# Substitutions in a nanobody designed against antibiotic biosynthesis monooxygenase

The target was an antibiotic biosynthesis monooxygenase, or possibly one domain of it. Its binding site was a largely nonpolar surface formed by β-strands, neighbouring helices and a loop.

Target sequence: MIFIAVRFDVRPEHSDNWLTLVDDFTRATRNEPGNLFYDWSRSVDDPNKYTLLEAFADAEAGAAHVASEHFKAGMDTLAGAIAKTPEIIHVEVPGQGWSAMAELSPRP

Starting nanobody (VHH): QVQLQESGGGLVQAGGSLRLSCAASGRTYSIYNMGWFRQAPGTEREFVAAIYVIFRAPYYADSVKGRFTISIDKAKNTVYLQMNSLKPEDTAVYYCAADLGTGDPDDWDYWGQGTQVTVSS

All structures and binding outcomes described here were computed, and none was measured. Residues are numbered sequentially along each chain, not by an antibody scheme, and all substitutions were in the binder.

In the starting model, binder CDR2 supplied most of the interface: F55 lay against target I2, I4, F56, G62 and V66, I54 against target I2, H90 and V91, Y52 against target V66, and A57 against target A63. Y32 in CDR1 met target I88 and H90, while G103 and P105 in CDR3 met target T85. Each variant was built on and compared with the current lead, initially this design.

## I54->V

The model suggested that I54->V lowered affinity. Binder I54 had rested against target I2, H90 and V91, whereas the variant could not be placed reliably. Valine is one carbon smaller and may have filled this strand surface less completely.

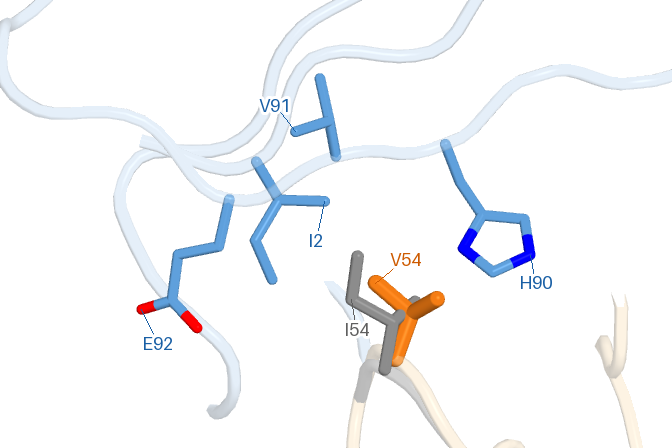
I54->V overlaid on the earlier pose near target I2, H90, V91 and E92, with the old side chain gray, the new one orange and target residues blue. Here and below, any dashes link polar atoms that lie close in one sampled model; only those that persist from model to model count as bonds in the text.

## Y29->Q + I54->W + G103->S

With Y29->Q + I54->W + G103->S, predicted binding weakened. Binder Y29 had only grazed target H90, and G103 had formed a backbone hydrogen bond with target T85. No dependable pose emerged. Tryptophan may have been too bulky for the space I54 occupied, but its effect was not isolated.

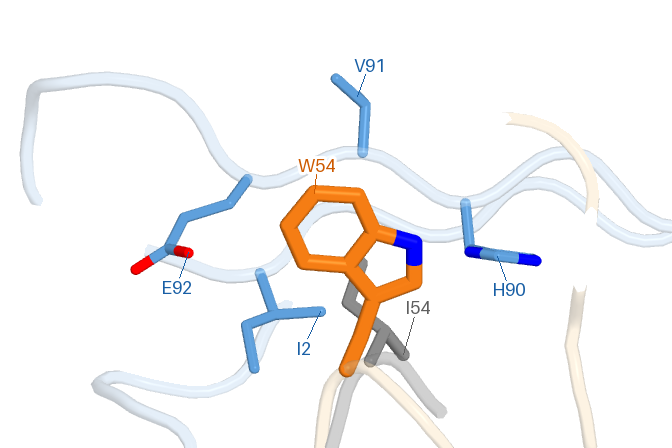
I54->W beside target I2, H90, V91 and E92.

## Y52->E + G103->H

The Y52->E + G103->H variant was predicted to perform worse than the current lead, and its placement was uncertain. Glutamate put a charge where an aromatic ring had met nonpolar target V66, while histidine could have disturbed the backbone bond to target T85. Either might explain the loss.

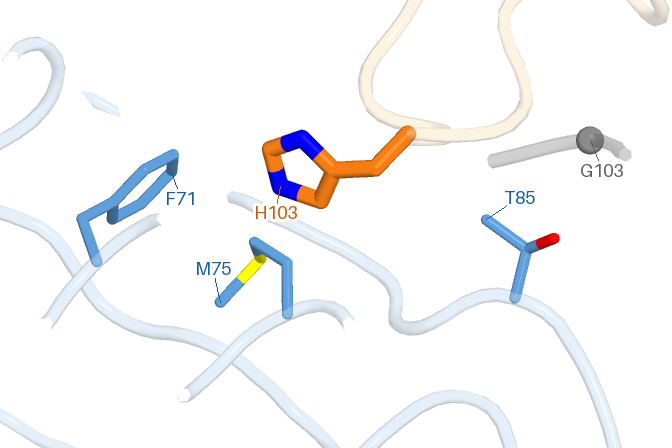
G103->H overlaid on the earlier pose, with target F71, M75 and T85.

## Y52->F + F55->I

Modelling indicated that Y52->F + F55->I left affinity lower than before, with no well-defined complex. The pair removed a hydroxyl from the ring beside target V66 and replaced the ring spanning target I2, I4, F56, G62 and V66. A smaller, branched isoleucine may have bridged strand and helix poorly, although it was not tested alone.

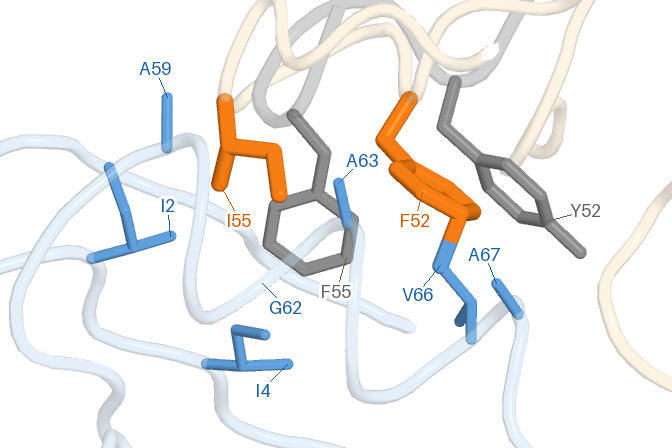
F55->I and Y52->F among target I2, I4, G62, A63 and V66.

## F55->W

With F55->W, computed binding declined, and no reliable pose was found. Tryptophan preserved aromatic character, so the space between target I2, I4 and the helix carrying G62 and V66 probably selected for size and shape as well.

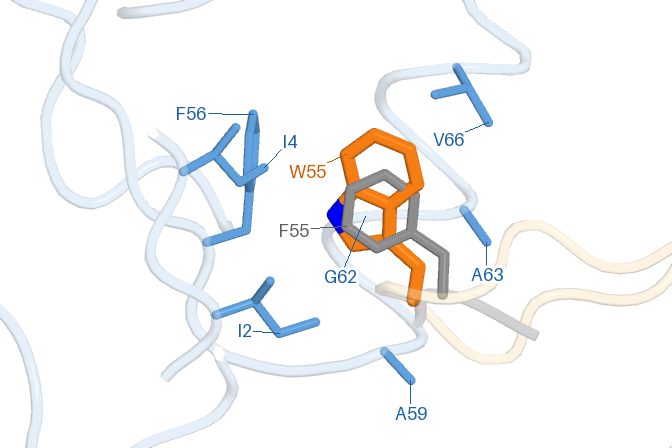
F55->W among target I2, I4, F56, G62 and V66.

## Y32->N

In the predictions, the Y32->N variant performed on par with the current lead and was not retained. The shorter, polar asparagine kept contact with target H90 but not I88. Binder I54 also lost target V91, and binder G103 and P105 lost target T85. These losses did not explain the unchanged outcome.

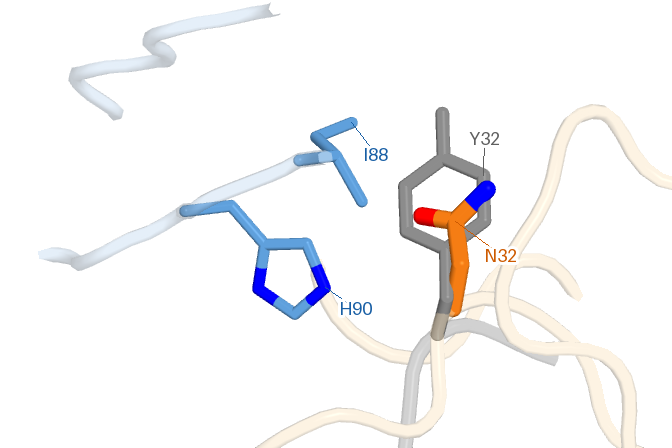
Y32->N beside target I88 and H90.

## I54->H + P105->Y

The model suggested that I54->H + P105->Y reduced affinity, and it gave no trustworthy pose. Histidine brought polarity to a position facing target I2 and V91, while tyrosine replaced a loop-stiffening proline that had touched target T85. Their effects could not be separated.

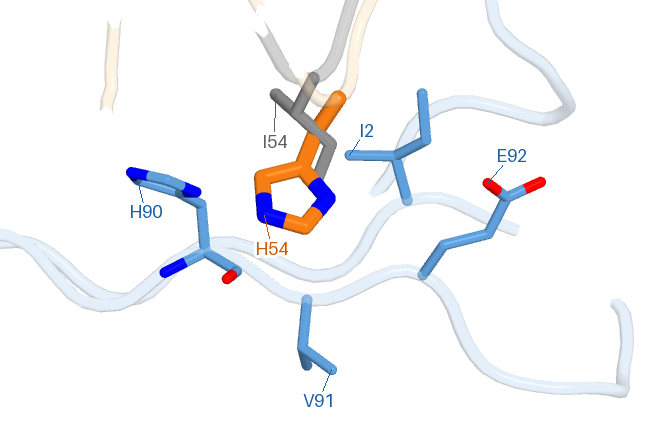
I54->H beside target I2, H90, V91 and E92.

## Y32->M

With Y32->M, predicted binding held steady, and the substitution was not kept. Flexible, nonpolar methionine preserved the contacts with target I88 and H90. In CDR3, binder T102 gained target P86 as G103 and P105 released target T85, possibly an even exchange.

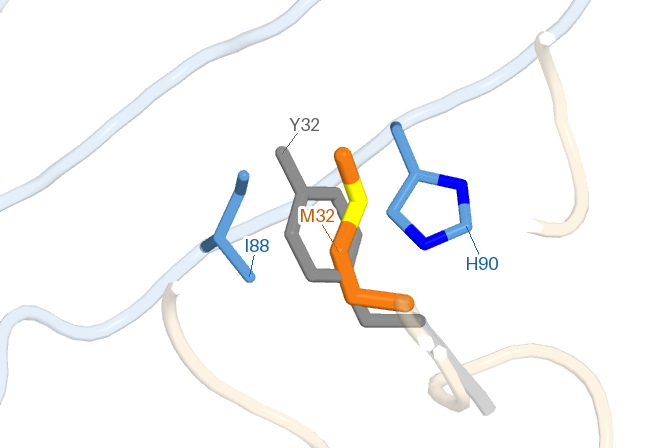
Y32->M beside target I88 and H90.

## Y52->F

The Y52->F variant fared worse in the model than the current lead, still the starting design. Binder Y52 had leaned on target V66, and removing only its hydroxyl left the complex poorly defined. The hydroxyl therefore seemed to matter, although the contacts did not show why. This substitution could also have contributed to the Y52->F + F55->I result.

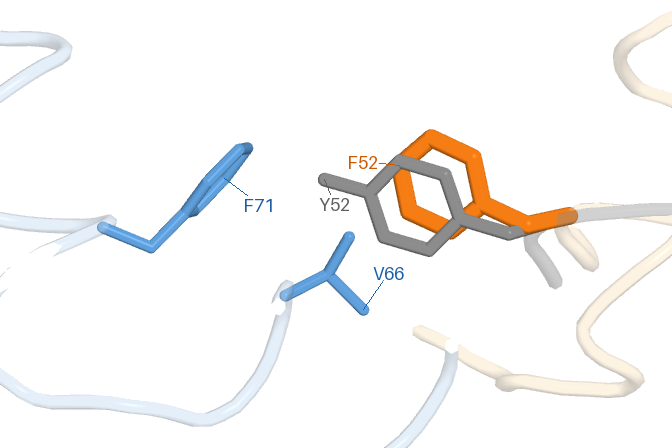
Y52->F near target V66 and F71.

## Y29->F + T102->M

Modelling indicated that Y29->F + T102->M raised affinity, and this variant became the current lead. Binder F29, like the tyrosine, only brushed target H90. Binder T102 had skimmed target T85 and P86, whereas M102 settled against target F8, M75 and P86. Binder G103 and P105 lost their contacts with target T85. The reach of methionine into a nonpolar patch offered a plausible explanation, but neither substitution was tested alone.

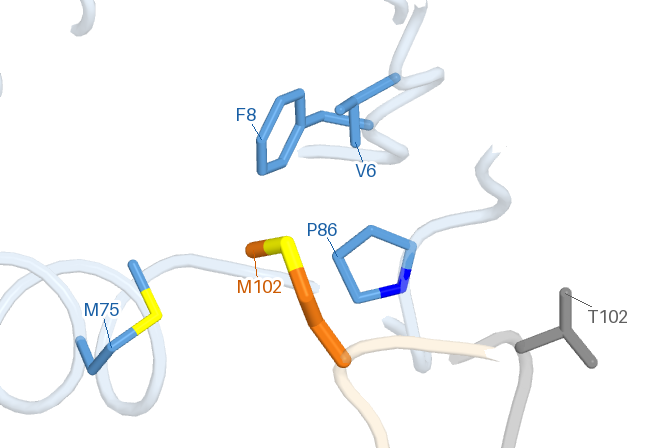
T102->M with the old binder overlaid on the new pose, near target V6, F8, M75 and P86.

## Y32->W

With Y32->W, predicted binding improved greatly, and the substitution was carried forward. Tryptophan kept target I88 and H90 and added target I4, while binder S30 gained a backbone hydrogen bond to target H90. Since asparagine and methionine had each matched tyrosine in the earlier background, the benefit probably came from the larger indole reaching further across the strands.

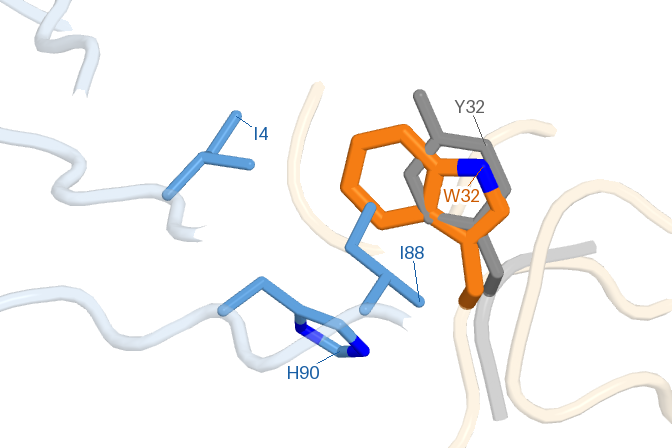
Y32->W beside target I4, I88 and H90.

## F55->L + G101->F

The F55->L + G101->F variant was predicted to perform far worse than the current lead and could not be positioned with confidence. Binder F55 had contacted target I2, I4, F56, G62, A63 and V66, while G101 had grazed target I88. Leucine may have underfilled the first site, phenylalanine may have crowded the second, or both.

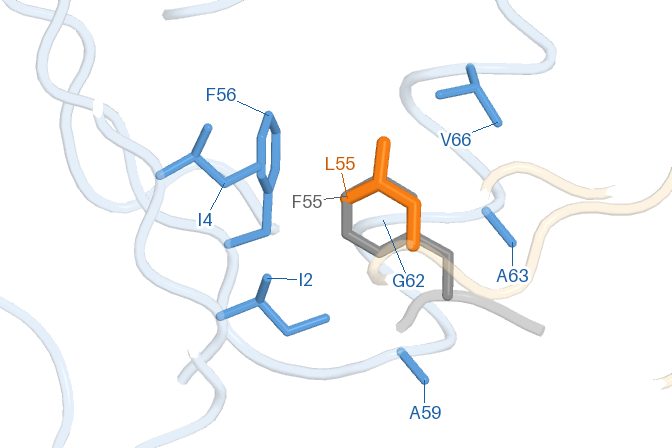
F55->L among target I2, I4, F56, G62, A63 and V66.

## S30->N

The model suggested that S30->N left affinity where it was, so serine stayed. The backbone hydrogen bond to target H90 persisted, as expected of an interaction that either small polar residue could support.

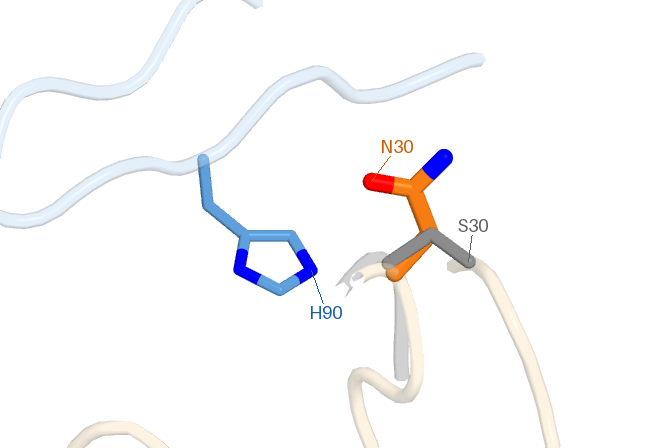
S30->N beside target H90.

## S30->G + Y52->P

With S30->G + Y52->P, computed binding weakened sharply, and no credible pose remained. Proline removed the ring that had met target V66 and may have distorted CDR2. Glycine may also have loosened the CDR1 backbone bonded to target H90.

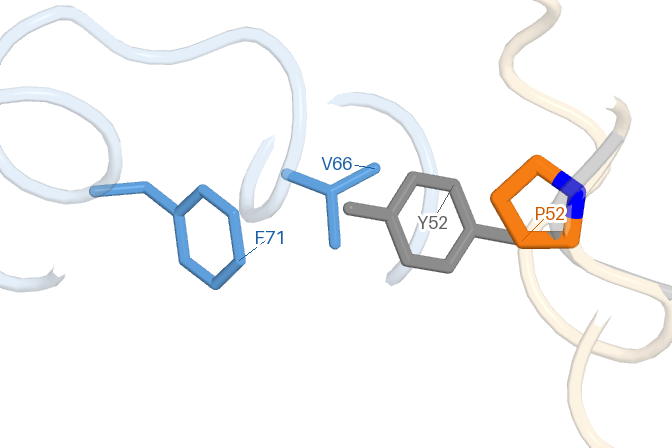
Y52->P overlaid on the earlier pose, with target V66 and F71.

## G101->L + G103->S + W108->F

In the predictions, the G101->L + G103->S + W108->F variant fell below the current lead. Binder L101 engaged target T85 and E87, where glycine had only brushed target I88, and binder M102 gained target I88. Binder position 103 remained marginal to target T85, and neither residue at 108 made lasting contact. The added contacts did not explain the decline, which may have reflected changes within CDR3.

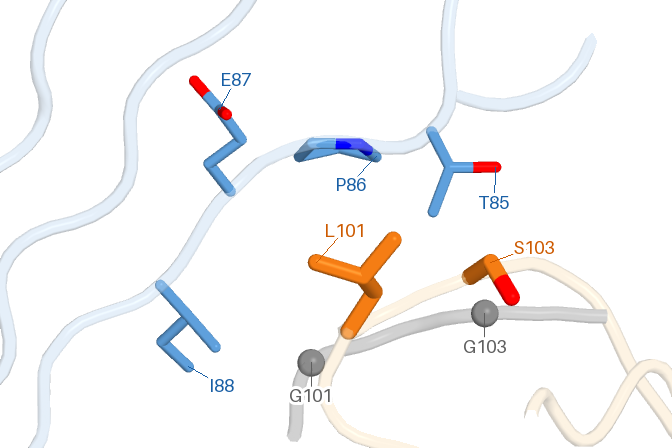
G101->L and G103->S near target T85, P86, E87 and I88.

## R56->K

Modelling indicated that R56->K left affinity essentially unchanged, and the current lead stood. Lysine kept the positive charge but lost arginine's glancing contact with target A59. Binder M102 gained target V6 without evident benefit.

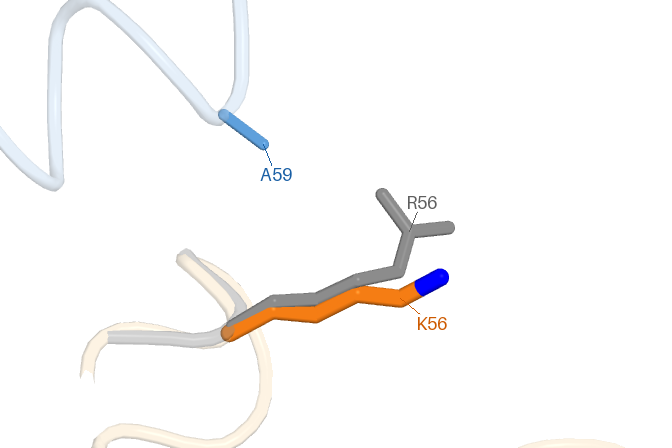
R56->K near target A59.

## R56->K + G101->S + D104->G

With R56->K + G101->S + D104->G, predicted binding improved, and all three were carried forward. Binder K56 and G104 made no stable target contact, nor had D104. Binder S101 lightly touched target T85 and P86 as well as I88, and M102 gained target V6 and I88. Because R56->K alone had been neutral, the CDR3 pair probably contributed, perhaps by helping the loop seat M102.

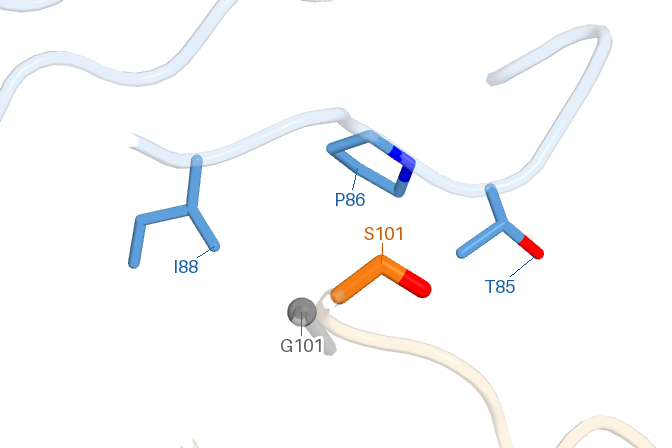
G101->S near target T85, P86 and I88.

## I54->L + A57->Q

The I54->L + A57->Q variant was predicted to perform worse than the current lead. Leucine kept target I2 and H90 but lost V91, while glutamine kept target A63 and added V66. Binder Y52 lost target F71, and binder F55 lost target F56. Altered branching at 54 or extra bulk at 57 may have displaced these neighbouring rings.

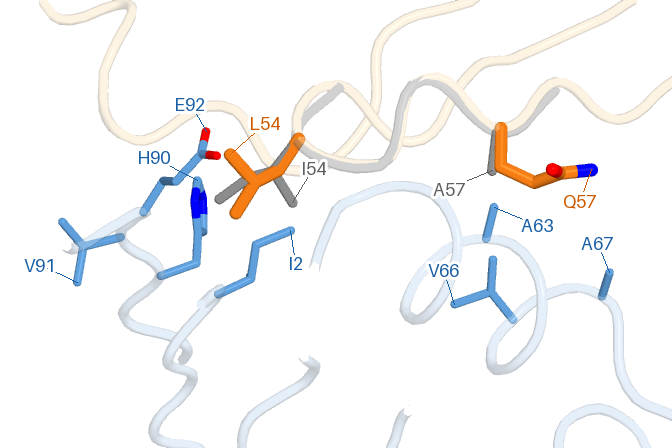
I54->L and A57->Q near target I2, A63, V66, H90 and V91.

## Y29->F + Y32->W + R56->K + G101->S + T102->M + D104->G

The best design overall combined these six substitutions. It was predicted to bind far better than the starting nanobody, with moderate confidence in the modelled interface.

Final sequence: QVQLQESGGGLVQAGGSLRLSCAASGRTFSIWNMGWFRQAPGTEREFVAAIYVIFKAPYYADSVKGRFTISIDKAKNTVYLQMNSLKPEDTAVYYCAADLSMGGPDDWDYWGQGTQVTVSS

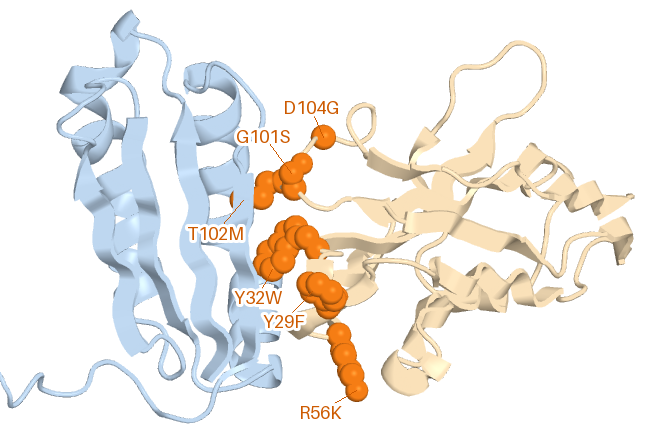
The final complex, with the target pale blue, the binder pale orange and side chains that differ from the start as orange spheres.

The predictions favored nonpolar side chains fitted closely to this site from all three CDRs. In CDR1, they favored a broad tryptophan at binder position 32 over target I4, I88 and H90, alongside a backbone hydrogen bond between position 30 and target H90. In CDR2, they favored tyrosine at 52, hydroxyl included, against target V66 and F71; isoleucine at 54 against target I2, H90 and V91; and phenylalanine at 55 between the target's strands and helix. A small alanine remained at 57, beside target A63. In CDR3, the preferred design placed a flexible methionine at 102 against target V6, M75, P86 and I88, with small residues around it, although these substitutions were tested only in combinations.

The predictions disfavored shortening binder I54, enlarging F55 and removing the Y52 hydroxyl. Less directly, the combined variants argued against charge or proline at 52, bulky or polar residues at 54, aliphatic residues at 55 and large side chains at 101.